# Side-chain swaps in an antibody Fv against a glutaredoxin-related protein

The target was a glutaredoxin-related protein, or possibly one domain of it, from a candidate-phylum bacterium.

Target sequence: MMRVIIYTTPTCRSCGVAKQFLAERGVGFTEYDISKDQKKMVELVSRTGRASVPIIEIDGDFIVGFDKHRLAKKLGLL

Starting Fv: VH: EVQLLESGGGLVQPGGSLRLSCAASGLFSSLSYLTWVRQAPGKGLEWVSGIFGNVDLTYYADSVKGRFTISRDNSKNTLYLQMNSLRAEDTAVYYCAKAELFGIPRAYWGQGTLVTVSS VL: DIQMTQSPSSLSASVGDRVTITCRSSQGIDLDLAWYQQKPEKAPQSLIYAADRLESGVPSRFSGSGSGTDFTLTISNLQPEDFATYYCQQLFELRFTFGGGTKVEIK

In silico complex, binder last:
């Protein structure tokens, strides 16, 4: 079973659409609000080079931003 | 509202050095991303350098790597840019700007300080 | 680095016109785009953030749209004070990049 984590903040406009995309396709995921977790924010910036949410982690690999095609490909839905 | 004020600009000869300062009206948060952006006369905007508010991660444009050093003093709410080995093409108005990591994609800007590199 | 391609580089327009400026990114930047207005000898002023949100005090004749890679700034009913240079900026990546600017001139 793939481990899917979606990192969000309360101000993220595309996070809802990203969660809906996963849910509609039956993909289980953990939502992690990083807004008060400075250590995770720094880690994600260091790993990805970007300071934007959503960030979607699939089995340790990161997809930054909501990209339907890249996300579907990584999830084996293409 | 965040207020940013740059200072330290002036006239300098090629090969010389200057240090720019940017004072902030509030504390730099641990989530701040602090930057310098410049604009040469009649030209567009060019990002120069950035630094995190609470960790030693720094980034530089290729045009300034090895010559410029970005730094901060959180106890003084001040961002710095040490500019060494200055060239005529470094002549520009230098702005400081602040953004929040994983915040709303928005930056706050100062009013700029002029650096002129000329013999 | 993410390249921002802004077009046109300049345009001439009359008071009352509707003008459209585009900004394209070399990769997806979600909604992480800002627009700035700059008048001669002045600092850039924030106009729009997060692709389509007007900064406080910006007239409603300004609007932003787009997501991903294609973004548009529209000025409806152009006014004399709108003759300026406009820049887009991505804030998706820490190495900020800007469009080349669009100079809007009076015809």

The site included a helical face bearing Q38, M41, V42 and V45, the loop from G49 to P54, and a patch around T11, R13 and S14. All structures and binding outcomes here came from a prediction model, and none was measured experimentally.

Binder residues carry the prefix H: (heavy chain) or L: (light chain), and target residues have none. Numbering is sequential along each chain. Each trial was built on and compared with the working design, the best one up to that point.

## Trial 1

L:D30A removed a CDR-L1 carboxylate that hydrogen-bonded to S14. Predicted affinity was essentially unchanged, and the swap was not kept. Alanine made no stable contact, while heavy-chain packing along the helix rearranged. The bond to S14 appeared dispensable, as polar bonds that compete with water often are.

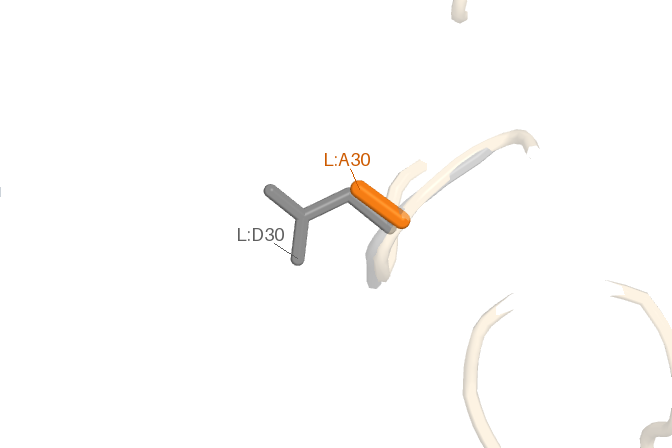
L:D30A, with the old binder overlaid on the new pose and no target residue near enough to draw; close-ups show old side chains in gray, new ones in orange and target residues in blue. The close-ups each come from a single predicted structure, whose polar contacts are dashed; a bond that most other predictions lack is treated as absent in the text.

## Trial 2

H:F102V was combined with L:D30G and L:R53K. In CDR-H3, H:F102 had nestled among I34, M41, V45, A51, S52 and V53, with a main-chain hydrogen bond to A51. L:D30 had bonded to S14, and L:R53 had sat near the like-charged R13.

The variant was less likely to bind, by the model, and was dropped. The pose shifted, valine only grazed T9 and T11, and neither new light-chain residue held a contact. Valine was probably too short for the hydrophobic pocket, although its effect was not isolated.

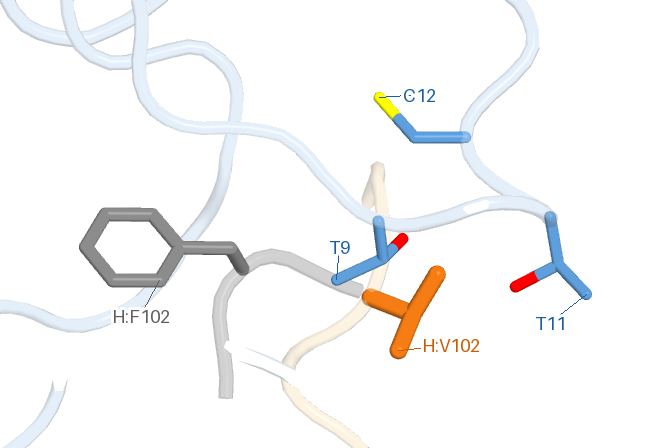
H:F102V near T9, T11 and C12, with the old binder overlaid on the new pose.

## Trial 3

H:F102V was paired with L:D30N, again replacing the pocket ring and the partner of S14. Expected affinity fell sharply, and the pair was discarded. The model could not place the binder with confidence. Since alanine had been tolerated at L:30, the valine was the likelier cause.

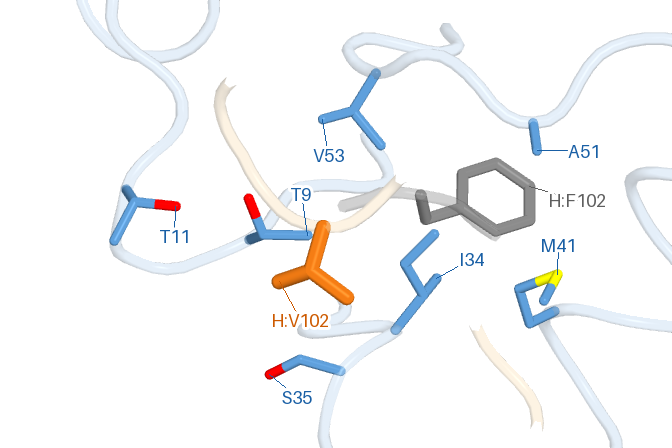
H:F102V with T9, T11, I34, S35, M41, A51 and V53.

## Trial 4

H:L57N changed a CDR-H2 residue that brushed S46, and L:A50Y changed a CDR-L2 residue whose backbone hydrogen-bonded to R13. Together they were expected to reduce affinity and were not retained. Asparagine still skimmed S46, while tyrosine lay against R13 and bonded to its backbone. These contacts did not explain the decline.

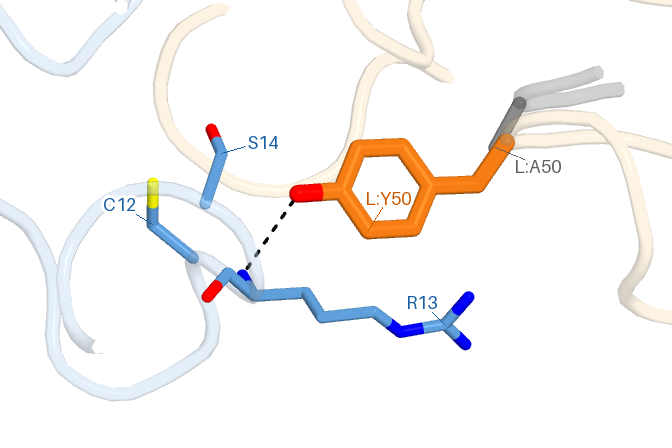
L:A50Y beside C12, R13 and S14.

## Trial 5

L:I29V shortened a CDR-L1 residue that had no consistent target contact. The model found binding about equally likely, so the working design stood. Valine also stayed clear of the target, and its similar branched shape presumably preserved the loop.

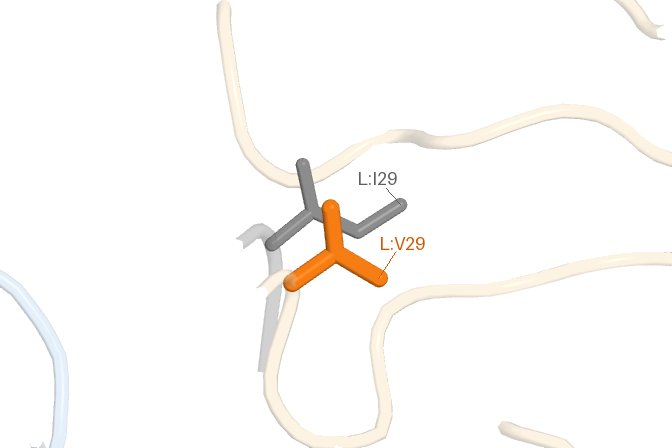
L:I29V, with no target residue within drawing range.

## Trial 6

H:L101F and H:F102L exchanged neighbouring side chains, the first resting on A51 and the second filling the pocket. Expected affinity held level, and neither swap was adopted.

H:F101 still met A51, but H:L102 lay against S35 instead of filling the pocket. L:D32 gave up its bond to S52, and both it and L:D30 formed salt bridges with R50. These may have compensated, so the ring at H:102 was not indispensable in every setting.

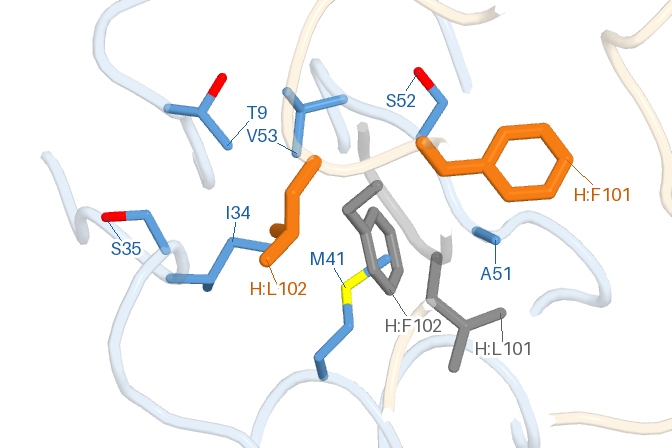
H:L101F and H:F102L with T9, I34, S35, M41, A51, S52 and V53.

## Trial 7

H:S30I replaced a CDR-H1 serine that touched Q38, and H:P105A replaced a CDR-H3 proline with no lasting target contact. The pair was expected to enhance affinity and entered the working design.

Isoleucine spread across S35, K36 and Q38, H:F52 reached M41, and L:Q27 gained a hydrogen bond to R50. Alanine made no contact. Broader packing or a less constrained CDR-H3 could have helped, but the two swaps were not separated.

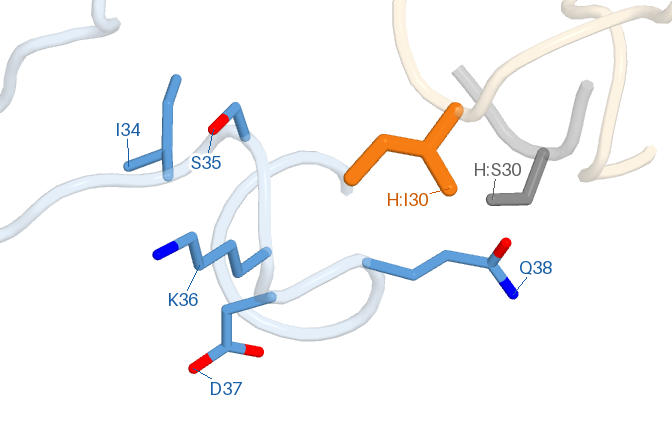
H:S30I with I34, S35, K36, D37 and Q38, the old binder overlaid on the new pose.

## Trial 8

H:F102L, L:R53Y and L:L91E were made together. H:F102 had filled the pocket, with backbone bonds to T9 and A51. L:R53 had leaned on R13, and L:L91 in CDR-L3 had grazed A51. By the model, this variant was far less likely to bind, and it was set aside.

Leucine kept much of the pocket but lost V45 and the bond to A51, as L:F92 also lost its backbone bond to A51. Tyrosine and glutamate only skimmed R13 and S52, respectively. Because leucine had been tolerated in trial 6, a poorly paired charge at L:91 was a plausible contributor.

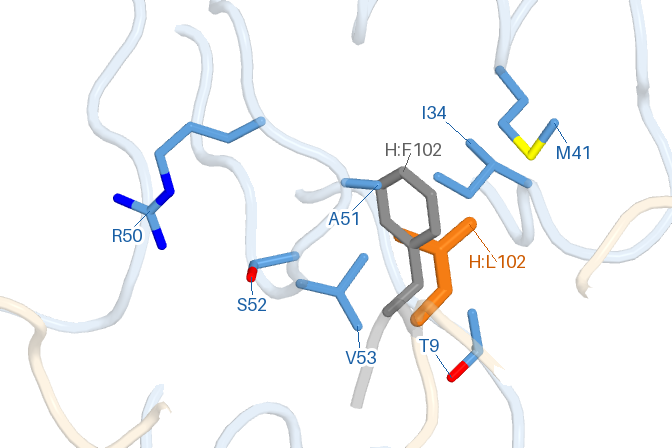
H:F102L among T9, I34, M41, R50, A51, S52 and V53.

## Trial 9

H:I104L altered the branching of a CDR-H3 side chain that rested on T11. Predicted affinity rose, and the swap was carried forward. Leucine kept that contact, H:I30 reached M41 and L:D30 reached F66, although H:F102 lost its bond to T9. Moving the branch away from the backbone may have let the loop seat more comfortably.

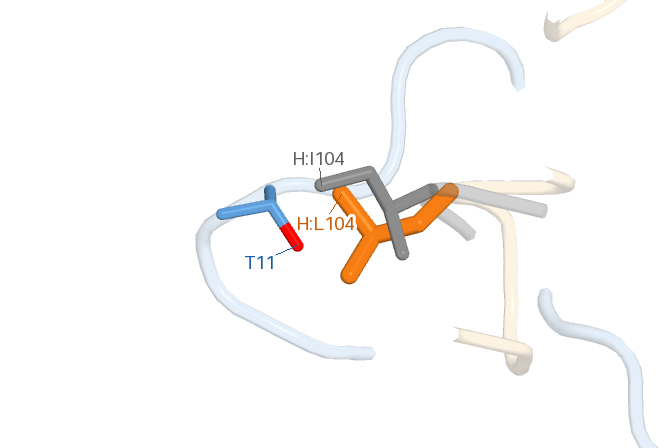
H:I104L against T11.

## Trial 10

H:I30S was combined with H:A107M and L:E93S. H:I30 had covered S35, D37, Q38 and M41, H:A107 had no regular contact, and L:E93 had formed a salt bridge with R50. The likelihood of binding, by the model, hardly moved, and the working design was unchanged.

H:S30 made only glancing contacts and methionine none. L:S93 rested against R50, and L:L94 gained a main-chain bond to G49. Either the lost interactions mattered little or gains offset them.

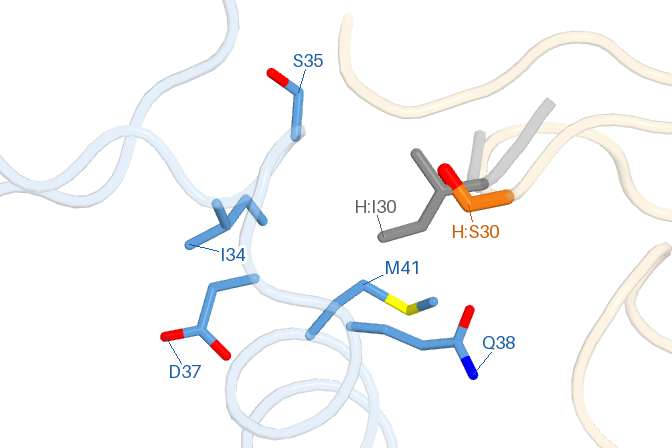
H:I30S with I34, S35, D37, Q38 and M41.

## Trial 11

L:E93S, again removing the salt bridge to R50, was joined by H:F28T and L:R95H, at positions with no stable target contact. This variant was more likely to bind, by the model, and became the working design.

Serine lay against R50 and L:L94 settled onto G49, while threonine and histidine stayed off the target. The contacts did not clearly account for the gain. Indirect effects on loop shape were possible, and no single swap could be credited.

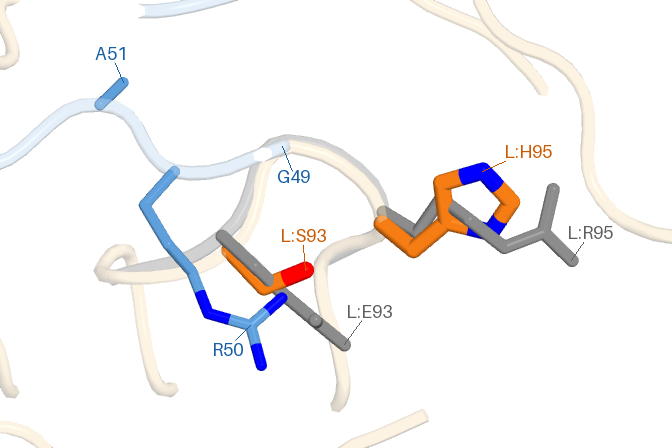
L:E93S and L:R95H with G49, R50 and A51.

## Trial 12

L:S93V replaced the serine lying against R50. It was expected to reduce affinity and was rejected. Valine still touched R50, and H:L57 slid from V42 to V45. A branched, nonpolar group may have suited this charged neighbour less well than serine or glutamate had.

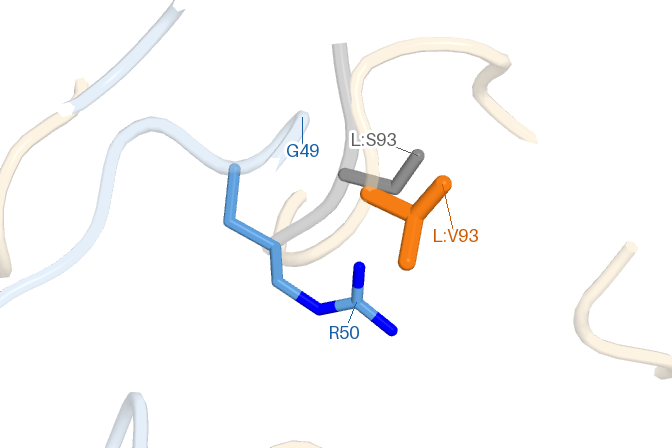
L:S93V beside G49 and R50.

## Trial 13

H:F102K replaced the pocket ring, and L:L94M replaced a leucine touching V45, G49 and A51. Binding became much less likely in the model, and both were abandoned. No reliable pose emerged. The cost of burying a lysine charge among hydrophobic residues was the probable cause, though methionine may have contributed.

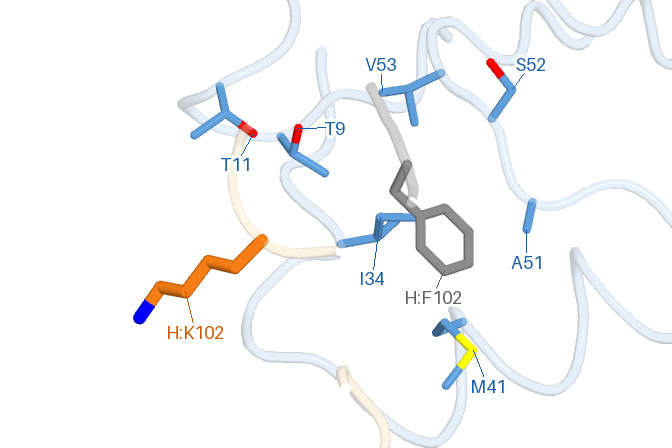
H:F102K with T9, T11, I34, M41, A51, S52 and V53, the variant overlaid on the earlier design's pose.

## Trial 14

H:L101M, L:A50E and L:D52Y changed, respectively, a contact with A51, the residue whose backbone bonded to R13, and a salt bridge to R13. A large reduction in affinity was predicted, and the set was not kept.

Methionine preserved the A51 contact, but glutamate only brushed R13 and tyrosine held no contact. Losing the hold on R13 probably mattered most, and a new acid nearby apparently could not replace L:D52.

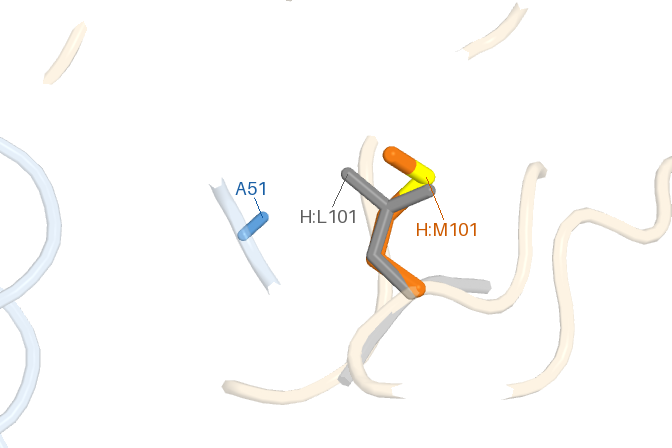
H:L101M next to A51.

## Trial 15

H:L101V shortened the residue on A51. Alongside it, L:D30Y replaced an aspartate that touched G65 and hydrogen-bonded to S14 and the F66 backbone. The pair lowered expected affinity and was dropped.

Valine still reached A51. Tyrosine kept the S14 bond and lay across G65 and F66 without the backbone bond, while L:S93 lost R50. The bulky ring may have displaced the light chain, or valine may have fitted less snugly.

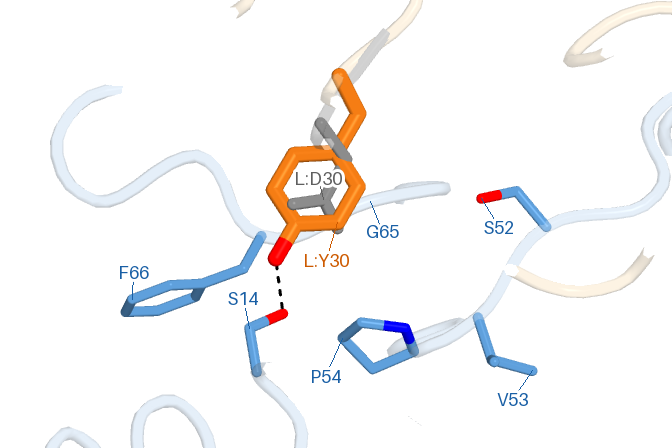
L:D30Y with S14, S52, V53, P54, G65 and F66.

## Trial 16

H:V55E changed a CDR-H2 valine resting on Q38 and V42, and L:D32P changed an aspartate hydrogen-bonded to S52. The result was far less likely to bind, by the model, and was discarded.

Glutamate left the helix, and proline only grazed A51 and S52. L:D30 lost G65 and F66, and H:L104 lost T11. A charge probably suited V42 poorly, and proline may have distorted CDR-L1.

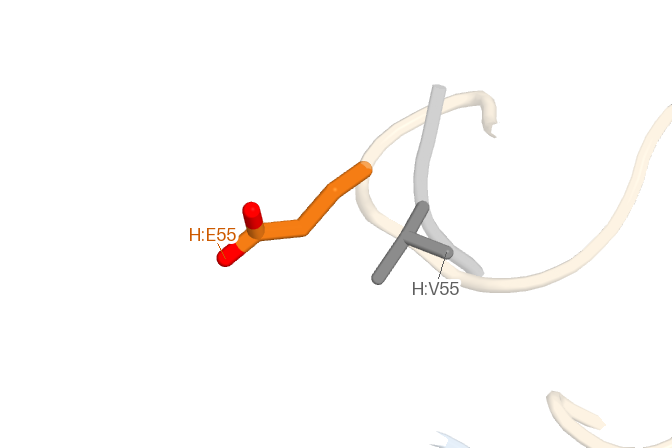
H:V55E, with the old binder overlaid on the new pose and no target residue close enough to show.

## Trial 17

H:I30T replaced the isoleucine spanning S35, K36 and Q38. Predicted affinity stayed about the same, and isoleucine was retained. Threonine had no persistent contact, H:V55 lost Q38, and H:L31 picked up M41. As in trial 10, extensive packing at H:30 appeared optional.

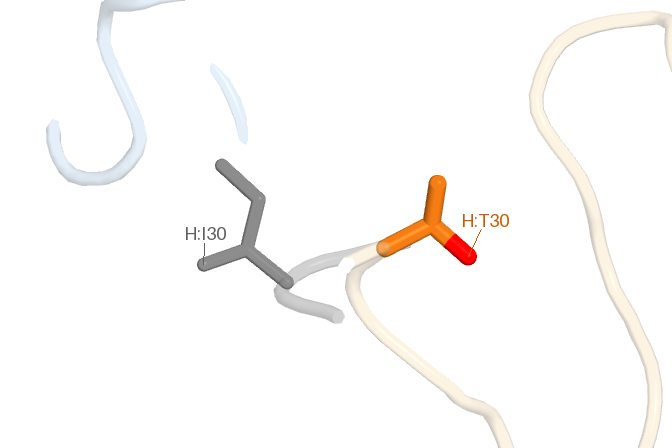
H:I30T, with the old binder overlaid on the new pose and no target residue in drawing range.

## The final design and what the target favored

The best design came from trial 11 and carried H:F28T, H:S30I, H:I104L, H:P105A, L:E93S and L:R95H. By the model, it was far more likely to bind than the starting Fv, and its interface was predicted with confidence.

Final Fv: VH: EVQLLESGGGLVQPGGSLRLSCAASGLTSILSYLTWVRQAPGKGLEWVSGIFGNVDLTYYADSVKGRFTISRDNSKNTLYLQMNSLRAEDTAVYYCAKAELFGLARAYWGQGTLVTVSS VL: DIQMTQSPSSLSASVGDRVTITCRSSQGIDLDLAWYQQKPEKAPQSLIYAADRLESGVPSRFSGSGSGTDFTLTISNLQPEDFATYYCQQLFSLHFTFGGGTKVEIK

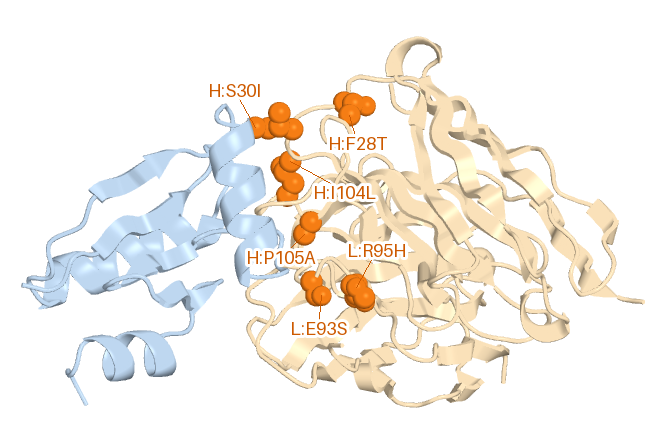
The whole final complex, with the target in pale blue, the binder in pale orange and side chains that differ from the start as orange spheres.

The predictions favored a large hydrophobic residue, best phenylalanine, at H:102, in the pocket formed by I34, M41, V45 and A51 to V53. Nonpolar side chains surrounded it: H:F52, H:V55 and H:L57 on the helix, and H:L101, L:F92 and L:L94 on the adjoining loop. Leucine was preferred to isoleucine at H:104, against T11.

At the polar edges, the favored design kept a small L:A50 and an acidic L:D52 at R13, L:D32 at S52, and serine rather than valine at L:93 beside R50. H:30 tolerated polar replacements, and L:30 tolerated alanine.

The predictions argued against valine or lysine at H:102, new charges at H:55 or L:91, proline at L:32, and bulky replacements at L:30, L:50 or L:52. These warnings all came from combined swaps and so remained inferences.